The target was a glutathione peroxidase from a flowering plant (Mesangiospermae).

Target sequence: MGTIYARAATEKTIYDFSVKDIDGKDVPLSTFKGKVLLIVNVASRCGLTTSNYTELSHVYEKYKNQGLEILAFPCNQFGAQEPGSNPEIKQFACTRFKAEFPIFDKVDVNGPNTAPVYQFLKSSAGGFLGDLVKWNFEKFLVDKNGKVVERYPPTTSPFQIEKDIQKLLAA

Starting minibinder sequence: DDDDEDAELFAEAAATGDIDALEAIFVRLMERLERRLRKSGFTKEEAKRIFQIFTEAMDEFIAEMQQ

Folding the sequences together gives this model.
Amino acid sequence: MGTIYARAATEKTIYDFSVKDIDGKDVPLSTFKGKVLLIVNVASRCGLTTSNYTELSHVYEKYKNQGLEILAFPCNQFGAQEPGSNPEIKQFACTRFKAEFPIFDKVDVNGPNTAPVYQFLKSSAGGFLGDLVKWNFEKFLVDKNGKVVERYPPTTSPFQIEKDIQKLLAA
Amino acid sequence: DDDDEDAELFAEAAATGDIDALEAIFVRLMERLERRLRKSGFTKEEAKRIFQIFTEAMDEFIAEMQQ
């Protein structure tokens, strides 16, 4: 039983997962190796939408060239507030908020059809009721090694996360 | 005390159709419920189910307000 087999059996990172981009193409998350990742489930018709998209765009502009990536996953499971097709979601984010960060295919984050990446995120940053994403705009922070280091409720704005992003970028 | 104020604000927001205000109140209520469940003596499984019942009800309410 070699060290490599033991490590593979007991260590997962976000790089072990693939997601579909907004056009339905597979994207291995290992393409983001070495970057700090902020992962957010989003909706276009939520009361939190304008503030979150505005602040996410601002944080992305400030830190993208320092190694931050923001991965946005549309999700219709909270108030049915992301009912649109992928083209409609992309158009909304790009035209209303000038979102330059990647937006992926719509996913489930809770229930029997939870996307594998969200199963990983929730199990990695657990705690009380950690099996549940709570509402739109919950955030997960991932370090440069693909490890989930923090999870933020919807009430924590992107600007409130900025200090944690800076810390990880400097590491 | 905070529950009484949020109930009044919720009724006002519902009467006027202010989805943004409803969601602000809803998110605060979720956080309060989670804190109370953590201290309740319920198991994690029981607390999860209670929390889901609350959020499913609010989910349906908000979705209907948008139709």
């Amino acid at each position: 039983m070699g060290t490599i087999y033991a490590r593979a059996a007991t260590e997962k990172t976000i790089y072990d997962f693939s997601v579909k981009d907004i056009d339905g193409k597979d994207v291995p998350l290992s393409t983001f190796k070495g970057k700090v990742l902020l992962i957010v489930n989003v909706a276009s018709r939520c009361g939190l939408t304008t503030s979150n998209y505005t602040e996410l765009s601002h944080v992305y502009e400030k830190y993208k060239n320092q190694g931050l990536e923001i991965l946005a996953f549309p999700c219709n499971q909270f108030g049915a507030q992301e009912p649109g097709s992928n083209p409609e979601i992309k158009q909304f984010a790009c035209t209303r908020f000038k979102a330059e960060f990647p937006i992926f295919d719509k996913v489930d984050v809770n229930g029997p059809n939870t996307a594998p990446v969200y199963q990983f995120l929730k199990s990695s940053a657990g705690g009380f009721l950690g099996d549940l994403v709570k509402w739109n705009f919950e955030k997960f922070l991932v370090d440069k090694n693909g490890k989930v280091v923090e999870r933020y409720p919807p009430t924590t704005s992107p600007f409130q996360i900025e200090k944690d992003i800076q810390k990880l970028l400097a590491a | 005390d905070d529950d009484d104020e949020d109930a009044e604000l919720f009724a006002e927001a519902a009467a006027t159709g202010d989805i943004d205000a409803l969601e602000a109140i809803f998110v605060r209520l979720m956080e309060r419920l989670e804190r109370r469940l953590r201290k309740s003596g319920f198991t994690k499984e029981e607390a999860k189910r209670i929390f889901q019942i609350f959020t499913e009800a609010m989910d349906e309410f908000i979705a209907e307000m948008q139709q």

All structures and effects on binding were computed predictions, and none was measured.

## Trial 1: A63→G

Owing to A63→G, the complex was predicted to weaken. A63, in the binder's third helix, had rested against target G79, and the variant had no reliable placement. Glycine removes the methyl group and loosens helices, either of which could have contributed.

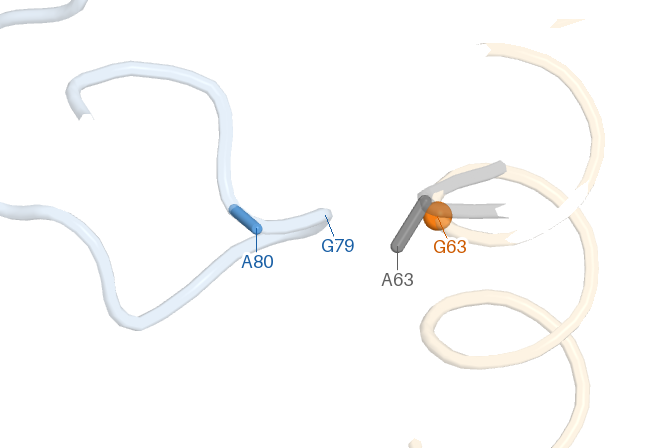
A63→G near target G79 and A80, with the old side chain in gray, the new in orange and target residues in blue. The close-ups each come from a single predicted structure, whose polar contacts are dashed; only those that persist from model to model count as bonds in the text.

## Trial 2: E23→P/E34→F/Q66→E

For the E23→P/E34→F/Q66→E variant, predicted affinity fell sharply, and its position on the target became uncertain. In the binder's second helix, E23 had hydrogen-bonded to target Q81, W135 and the G47 backbone, while E34 touched target L129. Binder Q66 had bonded to the target's R45 backbone. Proline cannot replace glutamate's bonds and distorts helices, making it a plausible but unisolated cause.

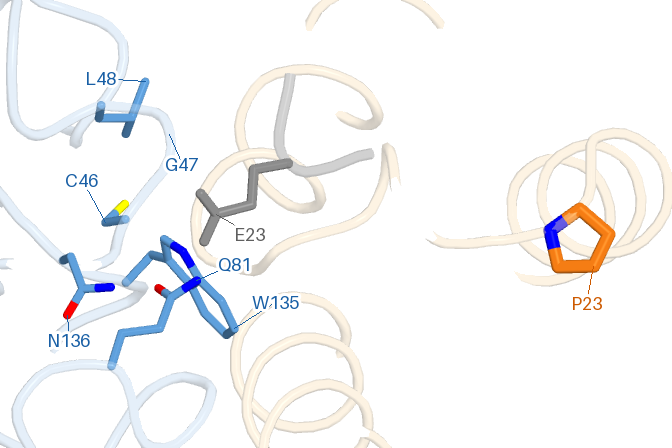
E23→P, overlaid on the earlier pose, near target C46, G47, Q81 and W135.

## Trial 3: L37→D/K48→D/F51→Y

With L37→D/K48→D/F51→Y installed, the design was expected to be a far inferior binder. Binder L37 had packed against target F128, K48 had formed a salt bridge with target D131, and F51 had lain against target L129, L132 and K134. No dependable pose remained. Added polarity at a greasy patch and a negative charge facing D131 could both have hurt.

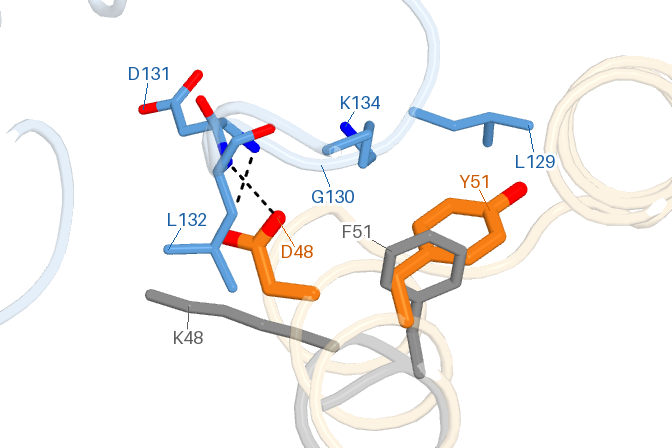
K48→D/F51→Y near target L129, D131, L132 and K134.

## Trial 4: A47→E

Against the running best, A47→E likely lost heavily on binding. The small alanine in the binder's third helix had sat against target F128. A larger, charged glutamate probably could not fit beside that ring, and the variant could not be placed with confidence.

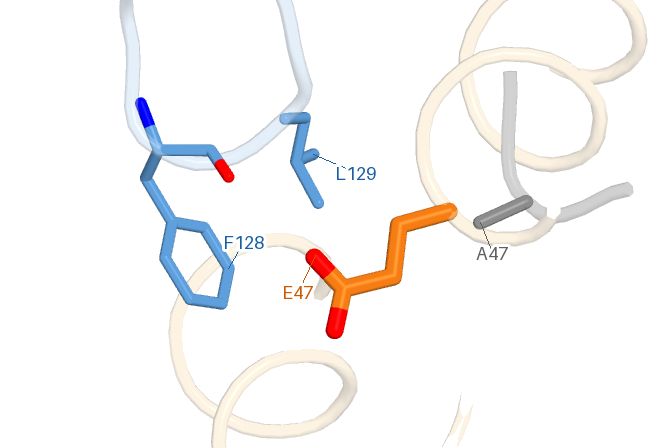
A47→E near target F128 and L129.

## Trial 5: M30→R

The computed binding call for M30→R was a large loss. M30, in the binder's second helix, had touched target W135, whereas the arginine variant found no convincing pose. Its length and positive charge may have been unsuitable so near target K134.

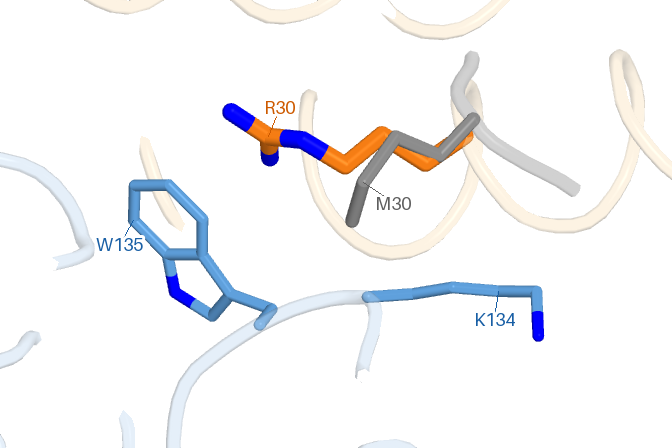
M30→R near target K134 and W135.

## Trial 6: F51→E

Owing to F51→E, the modelled complex weakened greatly and lost its well-defined arrangement. The binder's ring had covered target L129 and L132 and touched K134. Although glutamate can pair with lysine, a charge against those leucines was probably too costly.

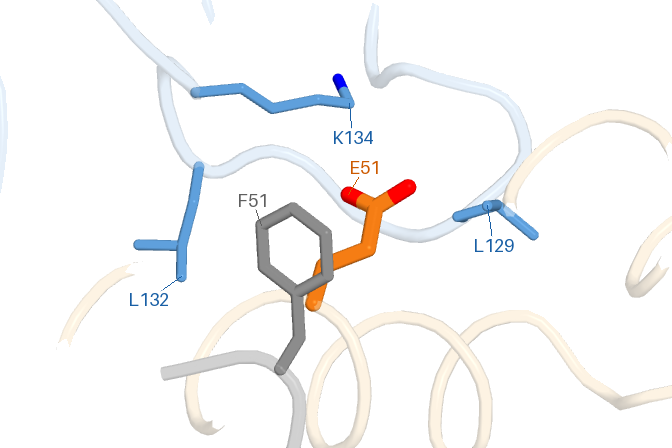
F51→E near target L129, L132 and K134.

## Trial 7: E23→R

For the E23→R variant, predicted affinity dropped steeply, with no trustworthy pose. The binder's glutamate had accepted hydrogen bonds from target G47, Q81 and W135. Arginine is a bulkier donor and presumably could not satisfy the same partners.

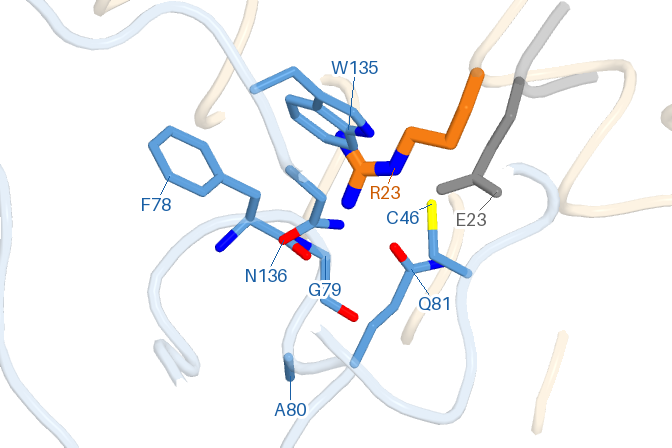
E23→R, overlaid on the earlier pose, near target C46, Q81 and W135.

## Trial 8: Q66→R

With Q66→R installed, the design was predicted to be a superior binder and became the running best. Near the end of the binder's third helix, glutamine had bonded to the target's R45 backbone, while arginine only grazed target R45, C46, G47 and Q81. These contacts did not explain the gain.

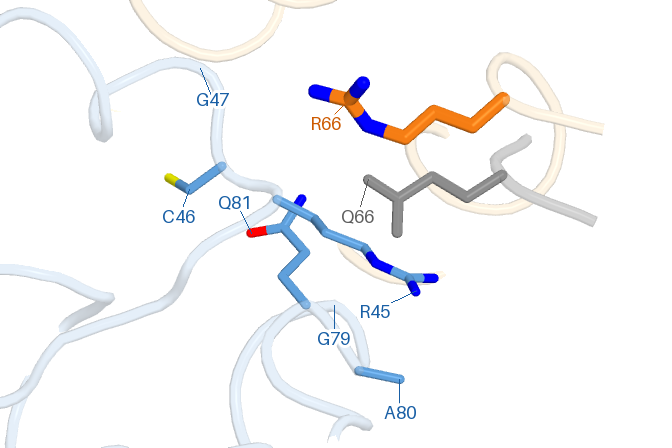
Q66→R near target R45, C46, G47 and Q81.

## Trial 9: E23→V/R28→E/E31→R

Against the running best, E23→V/R28→E/E31→R likely lost by a wide margin, leaving no credible pose. Valine could not reproduce the hydrogen bonds of binder E23. Binder R28 had only brushed target T155, but E31 had bonded to it and touched target P153. Losing either glutamate might have been responsible.

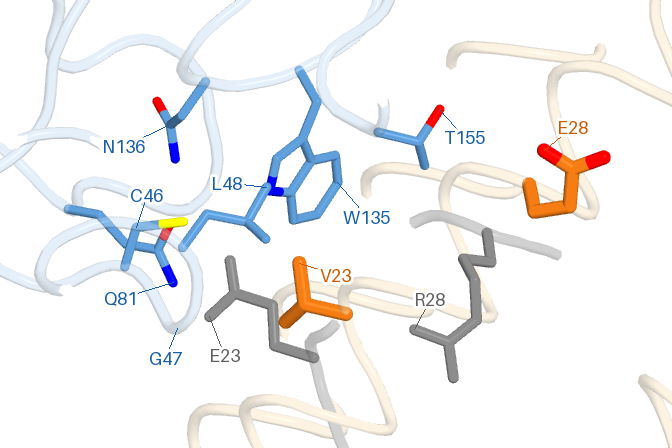
E23→V/R28→E near target C46, G47, Q81, W135 and T155.

## Trial 10: Q52→E

The computed binding call for Q52→E was essentially no change, and it was not kept. Both side chains rested against target L132 from the binder's third helix, consistent with their similar shapes.

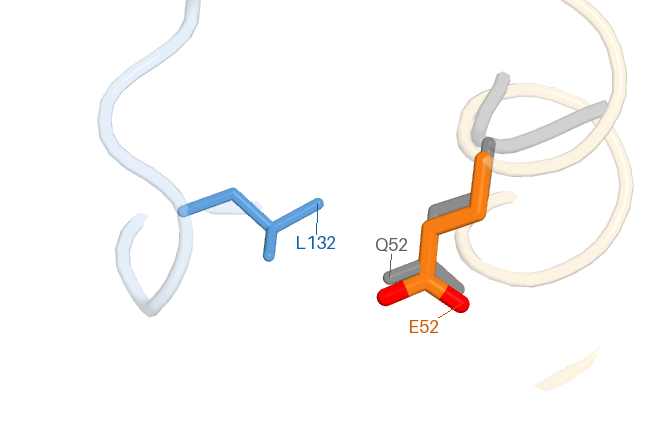
Q52→E near target L132.

## Trial 11: E23→D

Owing to E23→D, the complex was predicted to weaken. Aspartate kept the bonds to target G47 and Q81 but missed W135. Binder V27 also left target L48, and binder E31 lost its bond to the target's T155 backbone. The shorter acid may have shifted how the helix sat.

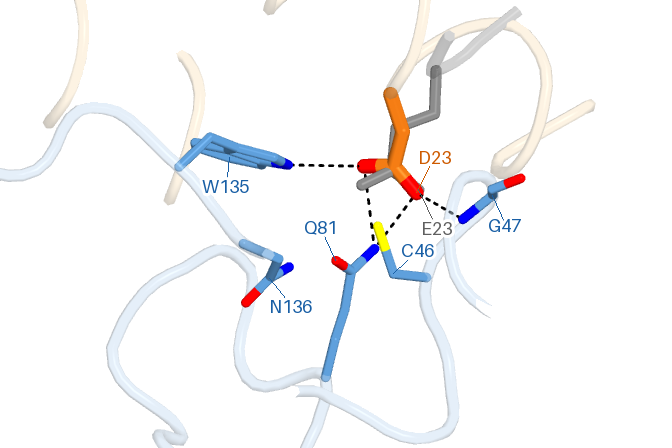
E23→D near target C46, G47, Q81 and W135.

## Trial 12: M30→Q

For the M30→Q variant, predicted affinity rose, making it the running best. Methionine had packed against target K134 and W135; glutamine stayed against K134 and hydrogen-bonded to its backbone. Binder T55 gained contact with W135, although binder E31 lost its bond to the target's T155 backbone. A neutral amide probably suited this site by satisfying a backbone group without arginine's bulk or charge.

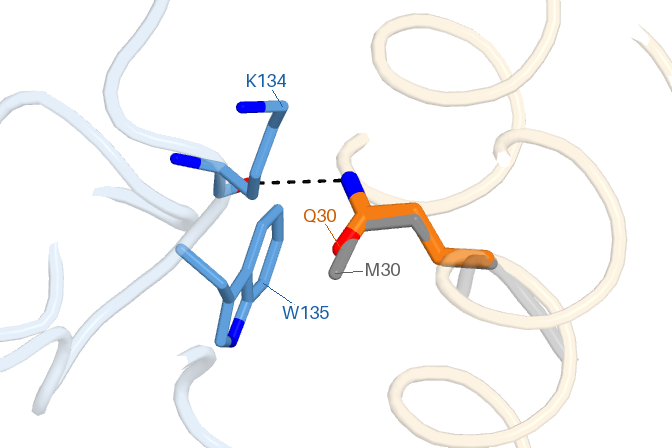
M30→Q near target K134 and W135.

## Trial 13: F26→M/R38→K/A63→I

With F26→M/R38→K/A63→I installed, the design was expected to be a superior binder, and all three mutations were carried forward. Binder position 26 made no lasting target contact either way, and K38 touched target F128 as arginine had. Binder A63 no longer held a steady contact, whereas isoleucine reached target G79 and A80. That packing may have outweighed lost contacts of binder E34 with F128 and I62 with target W135, but no mutation was tested alone.

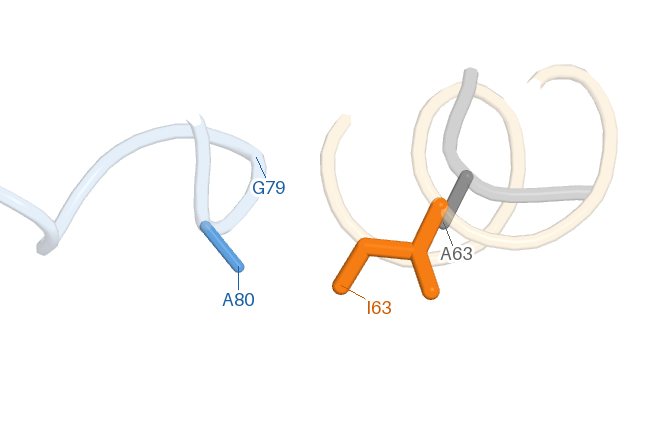
A63→I near target G79 and A80.

## Trial 14: Q52→E

Against the updated running best, Q52→E likely lost on binding. Glutamate still touched target L132, but binder K48 lost its salt bridge to target D131, and binder E31 left target P153. The new acid, one helical turn from K48, may have competed for that lysine. Its earlier neutral result suggested that any such cost depended on the surrounding design.

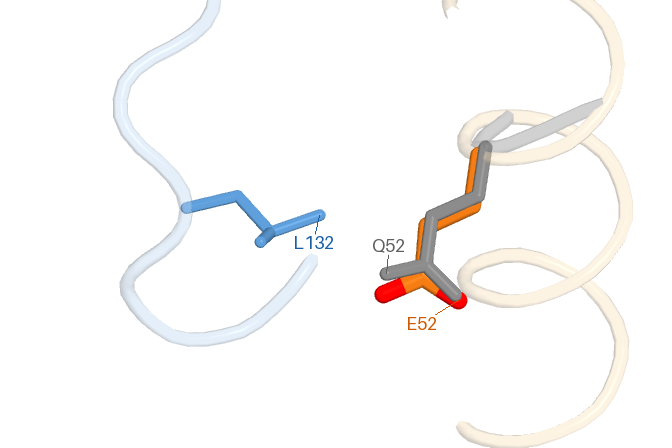
Q52→E beside target L132.

## Trial 15: L9→A/E23→D/D59→S

The computed binding call for L9→A/E23→D/D59→S was a loss. Binder position 9 lay away from the interface, and D23 retained glutamate's hydrogen-bond partners this time. Binder S59 kept the bond to the target's G79 backbone but lost contact with W135. Among other shifts, binder V27 moved from target L48 to T155, and E31 left target P153, again suggesting altered seating.

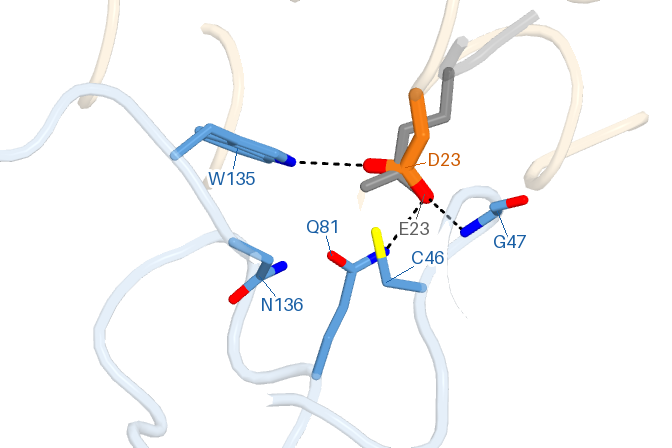
E23→D near target C46, G47, Q81 and W135.

## Trial 16: E23→D/R35→K/D59→S

Owing to E23→D/R35→K/D59→S, the modelled complex weakened. Binder D23 and S59 kept their predecessors' partners, and position 35 had no steady target contact. Binder M26 and I62 gained target W135 while M58 lost it, and binder F51 and E31 left target L132 and P153, respectively. Preserved hydrogen bonds apparently did not ensure equally good packing.

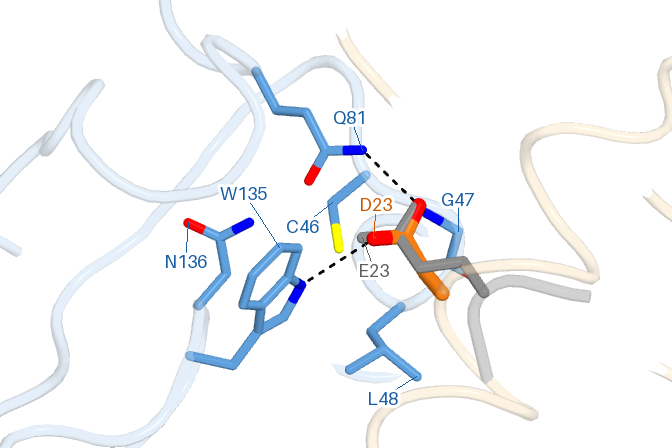
E23→D near target C46, G47, L48, Q81 and W135.

## Trial 17: F10→L

For the F10→L variant, predicted affinity stayed about level, and the mutation was not kept. Neither residue, in the binder's first helix, made lasting target contact. Binder E34 regained target F128 while D59 left target W135, with little apparent net effect.

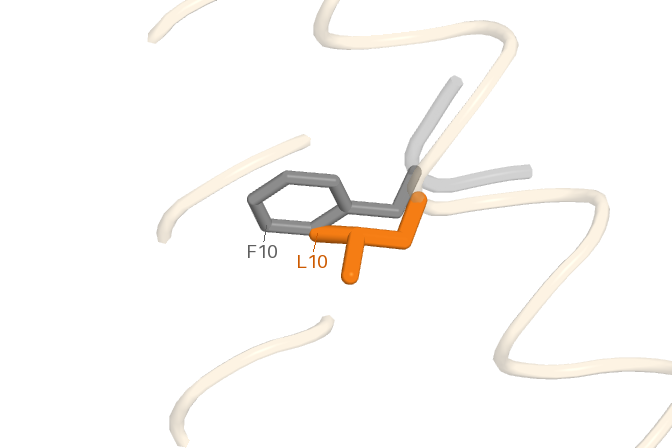
F10→L, with no target residue close enough to be drawn.

## Trial 18: L22→V

With L22→V installed, the design was predicted to be an inferior binder. Neither side chain steadily touched the target, yet binder K48 lost packing against target D131 and F51 left target L132, while binder E34 gained target K134. Valine is shorter and less favorable in helices, so it may have acted through the binder's own fold.

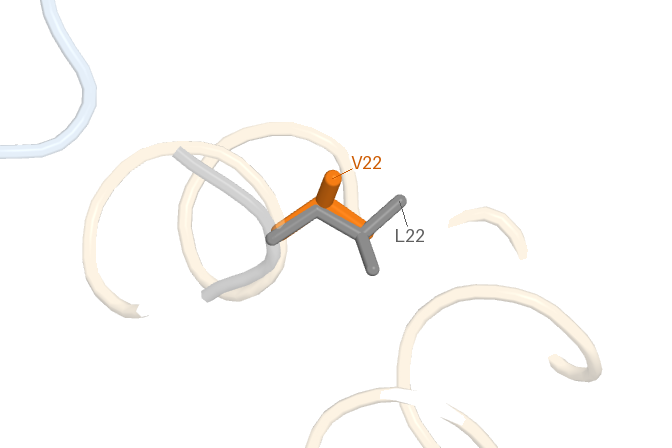
L22→V, with no target residue near enough to appear.

## Trial 19: E23→D/F51→V/D59→S

Against the running best, E23→D/F51→V/D59→S likely lost on binding. Binder V51 still touched target L129 and L132 but no longer reached K134. Binder D23 kept its hydrogen bonds, S59 lost target W135, and V27 again traded target L48 for T155. New packing elsewhere against target F78 and F128 apparently did not compensate, though the loss could not be assigned to one mutation.

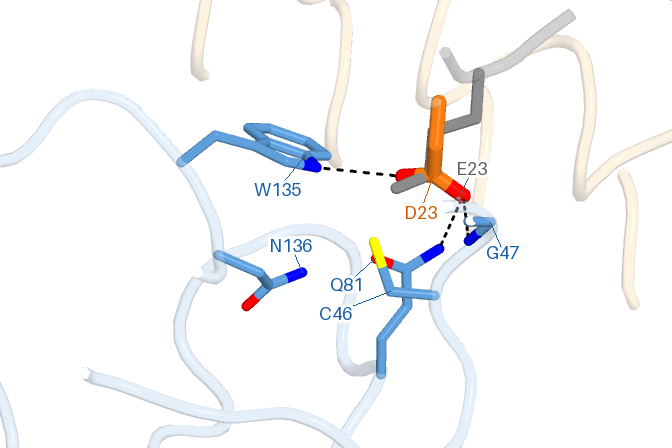
E23→D beside target C46, G47, Q81 and W135.

## What the predictions favored

The overall best came from trial 13. It carried F26→M/M30→Q/R38→K/A63→I/Q66→R and was predicted to bind far better than the start, with a confidently modelled interface.

Final sequence: DDDDEDAELFAEAAATGDIDALEAIMVRLQERLERRLKKSGFTKEEAKRIFQIFTEAMDEFIIEMRQ

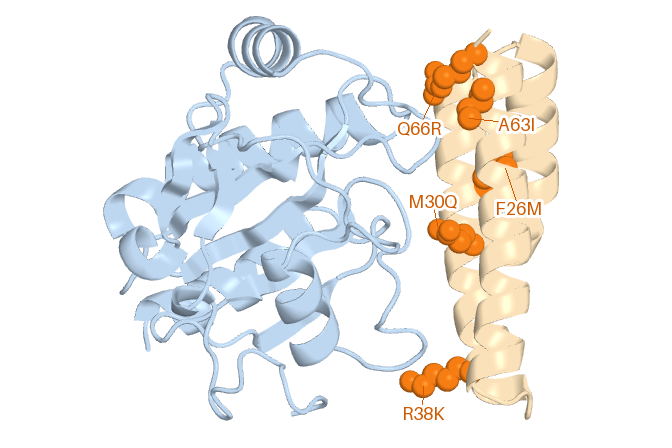
The final complex, with the target in pale blue, the binder in pale orange and side chains that differ from the start as orange spheres.

The predictions favored glutamate at binder position 23, bonding to target G47, Q81 and W135; every design that replaced it fared worse, even with aspartate. They also favored glutamine at 30, bonding to the target's K134 backbone. Further polar links joined binder E31 to target T155, D59 to the target's G79 backbone, and binder E34 and K48 to the opposite charges of target K134 and D131.

Nonpolar packing carried much of the rest. Target F128 was met by binder L37, K38 and a small A47, and target L129 and L132 by the large ring of binder F51. Binder V27, T55 and M58 surrounded target W135. Isoleucine at 63 covered target G79 and A80, though its benefit was not isolated, and arginine at 66 was favored without a clear contact to explain it.

The predictions argued against glutamate at binder positions 47 and 51, arginine at 23 or 30, glycine at 63 and, in the final design, glutamate at 52. They also favored keeping binder L22 over valine, although it made no steady contact with the target.